# Side-chain replacements in a nanobody against a MoaD/ThiS family protein

The target is a MoaD/ThiS family protein from Paenibacillaceae.

Target sequence, possibly a single domain: MRIEASVPGLLTDCTGGRAKFPLEADTLREALDRMFSDYPLLKRHVYNENGEVRKHVLLCYNKDNIDWLDDLDIPLRPGDKLFVMQLVSGG

Starting nanobody, numbered sequentially rather than by an antibody scheme: QVQLQESGGGLVQAGGSLRLSCAASGQTDDIFMMGWFRQAPGKEREFVALILMRRGKTYYADSVQGRFTISRDNAETTVYLQMNSLKPEDTAVYYCAAAKELTSPEIDDLDYWGQGTQVTVSS

Predicted structure:
């Protein structure tokens, strides 16, 4: 399944200059693993050293904060979107 | 269609408190997030606080963390910003904003905006 991921302009240097890019995956877990494998610098901006999403980062699958999901082995559907957002002042 | 109306701005001494309100009207039952932004003269608009409507998770800019609290009233789709320990640098026009869905990863690219309410903190 091919879905679209989006990052804010401040992080495009981490994603090869692309603010939007496709991910090929069957589940949300696979999509996240692939995105951070392809873009390890993005991973550093999203997760802290303990593997937790950083305080000022919002990672959403459609309308769900990733932190709300009990299981990431969710099958992807056409039109699904993954958003990385930074909640920073002065941005 | 969503309309946002801010209220509660004003003049306050440093160290004081204000509570801003943002009332949403129209088709409000599917609002995903609401937040507060501010713009001081000569500066770019900046993020202040955000609340995700589903479970009420909140986020704050570092400059206001521990001093400001965003909250909501479930009955009327009203969001509040309690501002404590105010400083002259908090002086700005405060804007309420809302979105029904994410169409952009930029936090300041939300679909609906209020007109703004002035907050002035004197020393």
């Amino acid at each position: 399944m091919r879905i679209e991921a989006s990052v804010p302009g401040l992080l495009t240097d981490c994603t090869g200059g692309r603010a939007k890019f496709p991910l090929e995956a069957d589940t949300l877990r696979e999509a996240l693993d692939r995105m951070f494998s392809d873009y390890p610098l993005l991973k550093r901006h999203v997760y802290n050293e303990n593997g937790e999403v950083r305080k000022h980062v919002l990672l959403c699958y459609n309308k769900d904060n990733i932190d709300w999901l009990d299981d990431l082995d969710i099958p992807l559907r056409p039109g699904d979107k993954l958003f990385v957002m930074q909640l920073v002042s002065g941005g | 269609q969503v309309q946002l109306q801010e209220s509660g701005g004003g003049l306050v001494q440093a160290g004081g408190s204000l509570r801003l309100s943002c009332a949403a009207s129209g088709q409000t039952d599917d609002i995903f997030m609401m937040g507060w932004f501010r713009q001081a003269p000569g500066k770019e608009r900046e993020f202040v606080a955000l609340i995700l409507m589903r479970r009420g998770k909140t986020y704050y800019a570092d400059s206001v963390q521990g001093r400001f609290t965003i909250s909501r009233d479930n009955a009327e789709t009203t969001v509040y910003l309690q501002m404590n320990s105010l400083k002259p640098e908090d002086t700005a026009v405060y804007y309420c904003a809302a979105a029904k869905e994410l169409t952009s990863p930029e936090i300041d690219d939300l679909d609906y905006w209020g007109q703004g309410t002035q907050v002035t903190v004197s020393s």

Every structure and outcome here is a computed prediction, untested by experiment.

## CDR loops against the target's strands

The first design combines p.Leu52Val in the binder's CDR2 with p.Leu102Asp in CDR3, and the calculation strongly disfavors it. Originally, Leu52 rests on the target's Leu58 and Trp68, while Leu102 lies against its Cys60, Phe83 and Met85. After the replacements, no reliable binding arrangement emerges. A charged carboxylate on that nonpolar patch is a plausible cause, though the shorter valine may contribute. The starting sequence remains the running best.

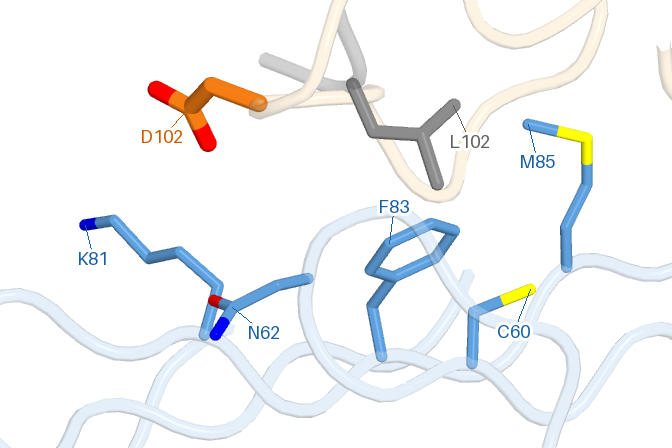
The binder's p.Leu102Asp near target Cys60, Phe83 and Met85, with the old side chain gray, the new one orange and target residues blue. Here and below, any dashes link polar atoms that lie close in one sampled model; the text goes by what most predictions agree on, which may be fewer bonds.

Next comes p.Pro105Ala in CDR3, which is favored by the calculation. Alanine covers the same target residues as proline: Ser6, Val7 and Pro8. The gains appear elsewhere, as the backbone of binder Thr103 forms a hydrogen bond to target Lys20 and binder Glu46 meets target Ser89. Proline's ring restricts the backbone, so removing it may let the loop settle more comfortably. This design becomes the running best.

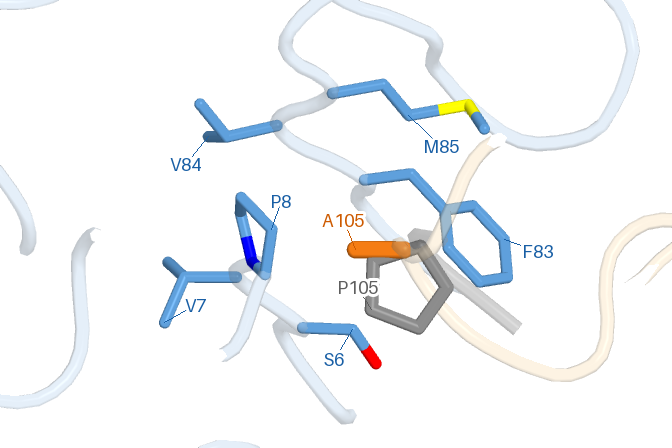
Binder p.Pro105Ala beside target Ser6, Val7 and Pro8.

The CDR3 pair p.Leu102Phe and p.Ser104Ile is strongly disfavored. Phe102 keeps target Phe83 but gives up Cys60 and Met85, and Ile104 only grazes the target, as serine does. Binder Phe32 reaches Phe83, yet binder Glu46, Asp62 and Lys100 lose contacts with target Ser89, His56 and Lys63, respectively. The replacements cannot be separated, but the pattern suggests that position 102 needs a suitable shape as well as nonpolar character.

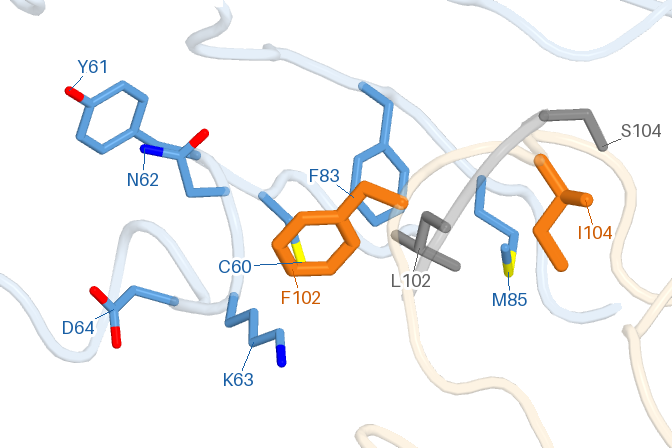
Binder p.Leu102Phe and p.Ser104Ile with target Cys60, Phe83 and Met85.

## Contacts around the target's Lys63, Leu87 and Pro8

With p.Lys100Ile in CDR3, the calculation shows no clear preference. The binder's residue 100 hydrogen-bonds to target Lys63 through the backbone both before and after. Such a bond needs no particular side chain, which probably explains why a charged residue can give way to a hydrophobic one. The running best keeps lysine.

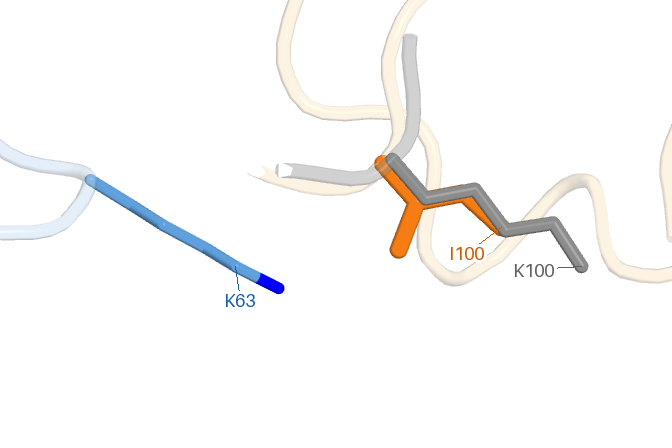
Binder p.Lys100Ile next to target Lys63.

The calculation disfavors p.Leu50Phe in CDR2. The binder's leucine sits against target Leu87, whereas phenylalanine merely brushes it. A larger hydrophobic side chain does not guarantee better packing: the flat, rigid ring seems unable to occupy the space that the branched leucine fills.

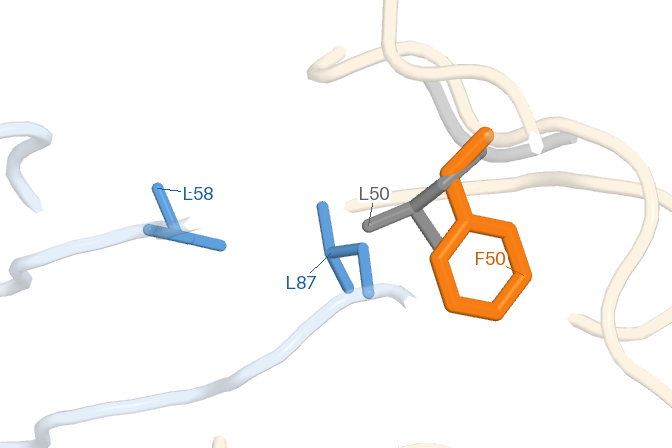
Binder p.Leu50Phe near target Leu58 and Leu87.

A design pairing p.Asp29Ser in CDR1 with p.Ala105Pro in CDR3 is disfavored. Neither residue at binder position 29 makes lasting contact with the target. The restored proline covers target Ser6, Val7 and Pro8, but the hydrogen bond from binder Thr103 to target Lys20 disappears. Since this reverses the earlier single replacement at 105, proline is the likelier cause.

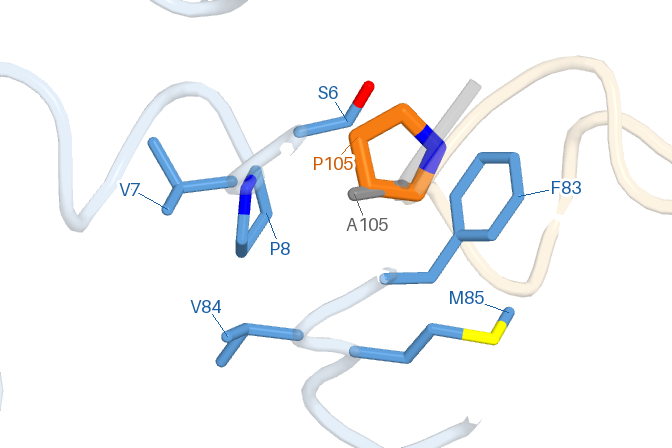
Binder p.Ala105Pro alongside target Ser6, Val7 and Pro8.

Together, p.Ser104Asn and p.Ile107Pro in CDR3 are neither favored nor disfavored. Asn104 skims target Lys20 and Phe83, staying as peripheral as serine. Pro107 takes over isoleucine's contacts with target Met85 and Leu87, while binder Asp62 loses its packing against target His56. Proline's nonpolar ring appears to be an adequate substitute here, so its cost depends on where it sits in the loop. Neither replacement is kept.

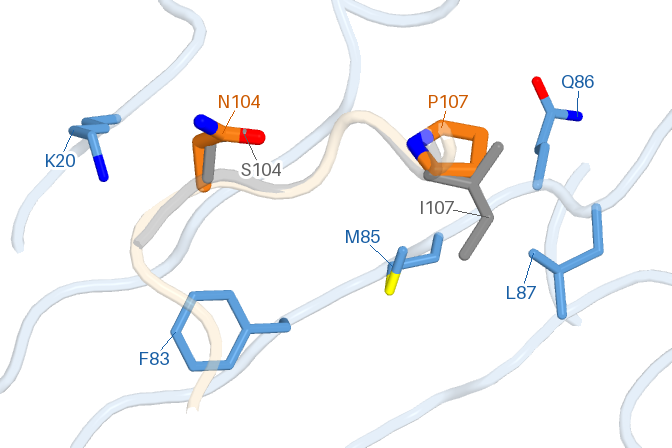
Binder p.Ile107Pro and p.Ser104Asn with target Lys20, Phe83, Met85 and Leu87.

Introducing p.Ala105Tyr leaves the calculation essentially indifferent. Tyrosine keeps target Ser6 but trades Val7 and Pro8 for Phe83 and Met85. Binder Phe32 also gains Phe83, while binder Leu102 loses Cys60 and Met85, and binder Asp62 stops packing on target His56. The ring seems to redistribute the packing without improving it. Position 105 can evidently hold a large residue, but alanine stays.

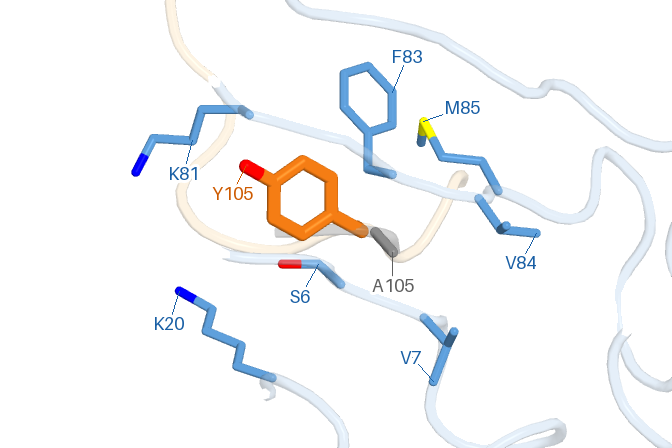
Binder p.Ala105Tyr among target Ser6, Val7, Phe83 and Met85.

When p.Ala105Pro is combined with p.Glu106Asp, the design is strongly disfavored. Proline keeps the local contacts, but again the bond between binder Thr103 and target Lys20 is lost. Binder Glu106 normally lies on target Pro8 and hydrogen-bonds to the backbone of Gly9; aspartate only grazes them. It has the same charge but is one methylene shorter, so insufficient reach probably adds to the cost of proline.

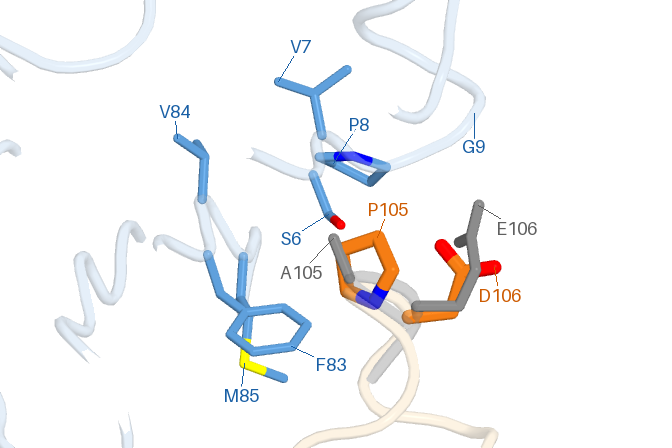
Binder p.Ala105Pro and p.Glu106Asp by target Ser6, Val7, Pro8 and Gly9.

The single replacement p.Leu50Gln in CDR2 is strongly disfavored by the calculation. The binder's leucine contact with target Leu87 gives way to a complex that cannot be placed with confidence. Glutamine is similar in size, but its amide needs hydrogen-bond partners that a leucine surface cannot offer. Taken with the phenylalanine result, this suggests that position 50 depends on both shape and hydrophobicity.

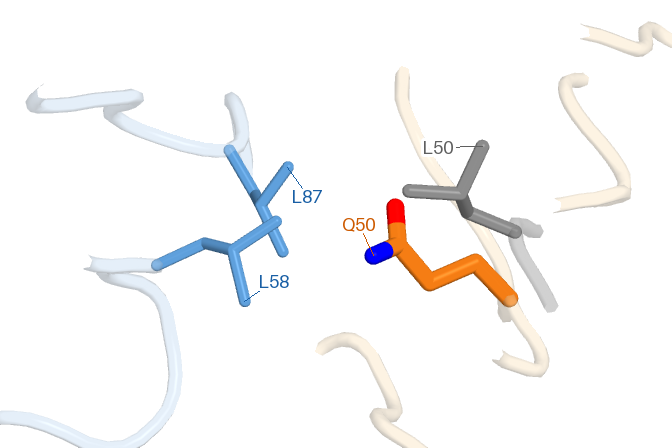
Binder p.Leu50Gln facing target Leu58 and Leu87.

## CDR1, CDR2 and the surface near the target's Trp68

The calculation disfavors p.Phe32Gln in CDR1 together with p.Arg55Phe in CDR2. Gln32 still meets target Lys63, and Phe55 still meets target Trp68. Binder Leu52 and Glu101 gain contacts with target Asn65 and Lys63, respectively, but the backbone hydrogen bond from binder Lys100 to Lys63 is lost. That loss may matter, although neither replacement can be singled out as its cause.

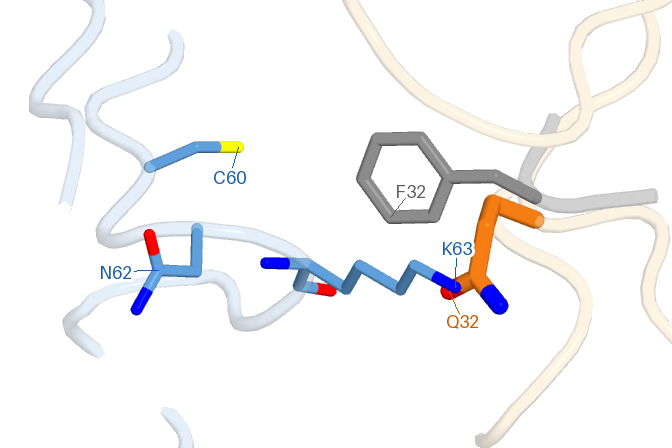
Binder p.Phe32Gln near target Cys60, Asn62 and Lys63.

The CDR2 design with p.Leu52Val and p.Arg55Met is disfavored. Methionine preserves the contact with target Trp68, but valine loses leucine's hold on target Leu58 and Trp68, presumably because it is too short. The complex can still be modelled with Val52, which hints that Asp102 accounts for much of the disruption in the first design.

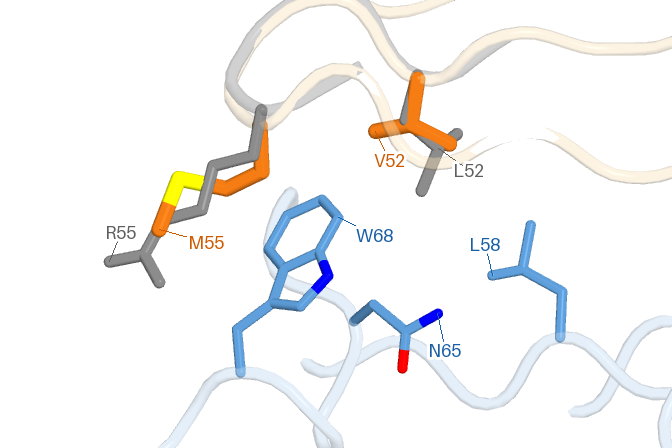
Binder p.Leu52Val and p.Arg55Met with target Leu58, Asn65 and Trp68.

Combining p.Arg55Asp in CDR2 with p.Lys100Ile in CDR3 gives a design the calculation favors. Asp55 stays against target Trp68, and Ile100 retains the backbone bond to target Lys63. Binder Leu52 shifts from Trp68 to target Asn65, and binder Asp62 loses packing against target His56. Because p.Lys100Ile alone is neutral, Asp55 is the likelier source of the gain, though the contacts do not explain why. Both replacements enter the running best.

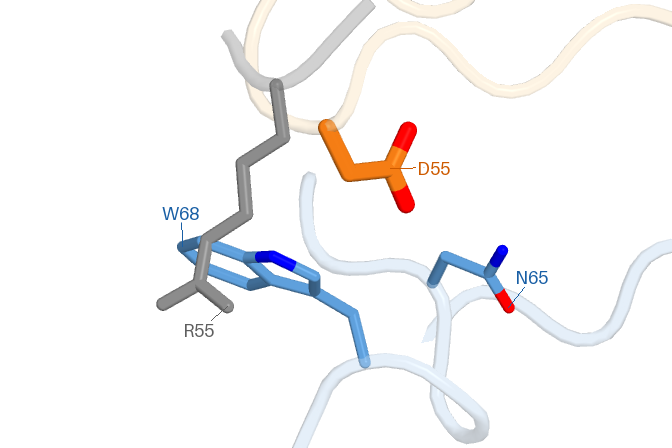
Binder p.Arg55Asp beside target Asn65 and Trp68.

## CDR3 and the surface near the target's Leu87

The CDR3 replacements p.Ala99Thr and p.Ala105Pro are disfavored as a pair. Binder position 99 makes no stable target contact with either residue. Proline adds target Phe83 to alanine's contacts, and binder Phe32, Leu52 and Asp55 gain interactions with target Trp68. However, binder Tyr59 leaves target Leu58, and the backbone bonds from binder Ile100 and Thr103 to target Lys63 and Lys20 both break. The Lys20 bond is missing whenever Pro105 is present, which again points to backbone restriction.

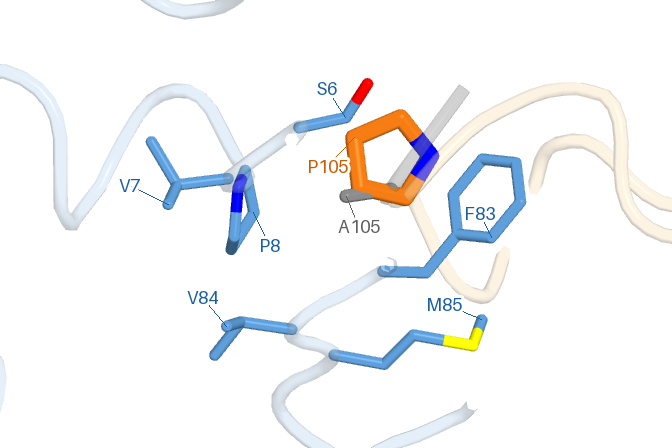
Binder p.Ala105Pro with target Ser6, Val7, Pro8 and Phe83.

On its own, p.Glu106Tyr in CDR3 is disfavored by the calculation. Tyrosine preserves the contact with target Pro8 and the hydrogen bond to the Gly9 backbone, and it also lies against Gly9. Farther away, binder Glu46 loses target Ser89. The local contacts do not account for the outcome, so a retained hydrogen bond is no assurance of an equally good design.

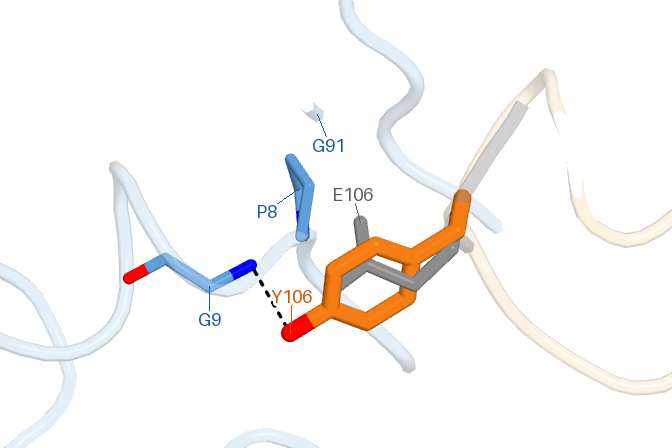
Binder p.Glu106Tyr near target Pro8 and Gly9.

For p.Ile100Tyr in CDR3, the calculation has no real preference. The binder's tyrosine only lightly touches target Lys63, and isoleucine's backbone hydrogen bond is no longer seen. Lysine, isoleucine and tyrosine thus fare similarly here, suggesting that neither the side chain nor this bond is decisive by itself. The running best retains isoleucine.

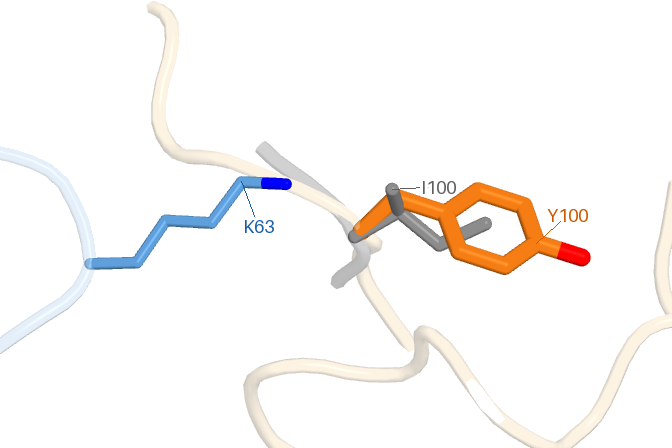
Binder p.Ile100Tyr adjacent to target Lys63.

In CDR2, p.Asp55Val with p.Tyr59Pro is disfavored. Valine still touches target Trp68. Binder Tyr59 bridges target Leu58 and Leu87 and hydrogen-bonds to Asn65, whereas proline keeps only Leu87. Nearby, binder Phe47 loses target Val88 and binder Leu50 loses Leu87. Removing tyrosine's ring and hydroxyl plausibly loosens this whole cluster, though the loss of Asp55 may share the cost.

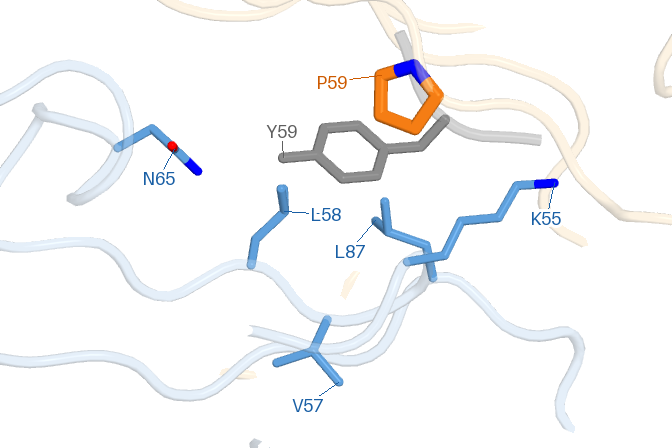
Binder p.Tyr59Pro by target Leu58, Asn65 and Leu87.

The calculation strongly disfavors p.Leu102Gln with p.Ile107Tyr in CDR3. Gln102 retains only target Phe83, and Tyr107 moves from target Met85 and Leu87 to Leu87 and Val88. Binder Glu46 also loses target Ser89. New contacts, from binder Asp30, Phe32 and Glu101 to target Lys63, Phe83 and Lys81 respectively, fail to compensate. Both replaced positions abandon Met85, so poorer coverage of the nonpolar patch is a reasonable explanation.

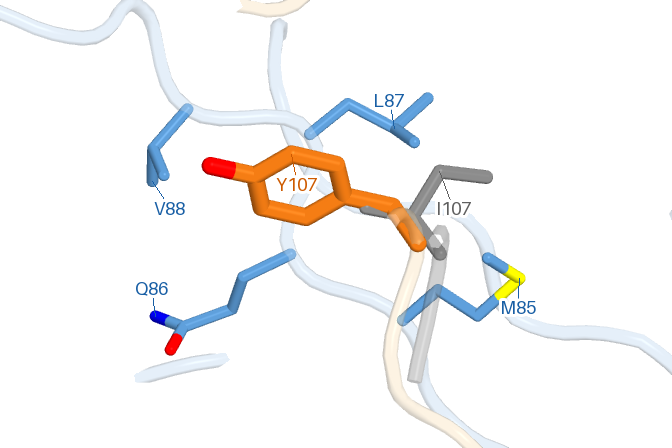
Binder p.Ile107Tyr against target Met85, Leu87 and Val88.

## The complete interface

The best design overall carries p.Arg55Asp, p.Lys100Ile and p.Pro105Ala. The calculation strongly favors it over the starting nanobody and predicts its interface with confidence.

Final sequence: QVQLQESGGGLVQAGGSLRLSCAASGQTDDIFMMGWFRQAPGKEREFVALILMRDGKTYYADSVQGRFTISRDNAETTVYLQMNSLKPEDTAVYYCAAAIELTSAEIDDLDYWGQGTQVTVSS

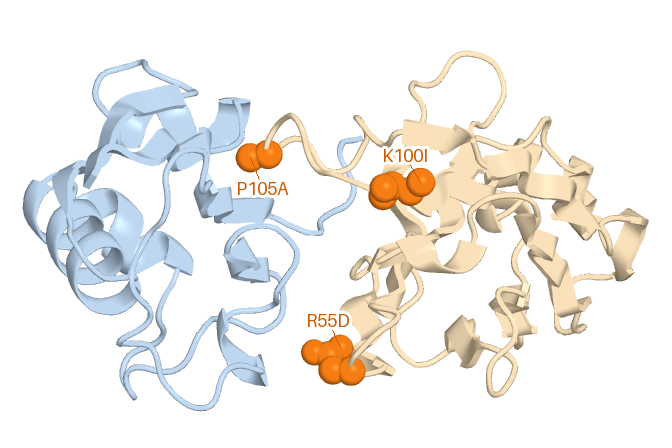
The whole final complex, with the target pale blue, the binder pale orange and side chains that differ from the start as orange spheres.

The predictions favor a binder that covers the target's nonpolar strand surface with well-fitting side chains. Binder Leu102 lies on target Cys60, Phe83 and Met85, and binder Ile107 spans Met85 and Leu87, where proline also appears tolerated. Binder Phe47, Leu50, Leu52 and Tyr59 cover the region around target Leu58 and Leu87, with Tyr59 also bonding to Asn65.

Around this core, the predictions favor alanine at binder position 105, with tyrosine about equal, and a Thr103 backbone able to reach target Lys20. Glutamate is preferred at 106, beside target Pro8 and Gly9. Near target Trp68, the favored arrangement has aspartate at binder position 55, while binder Arg54 forms a salt bridge to target Asp64. Position 100 accepts varied side chains.

The clearest things to avoid in the binder are glutamine or phenylalanine at 50, proline at 105 and tyrosine at 106. With less certainty, because they occur only in paired replacements, the predictions also argue against polar or aromatic residues at 102, shorter side chains at 52 and 106, and proline in place of Tyr59.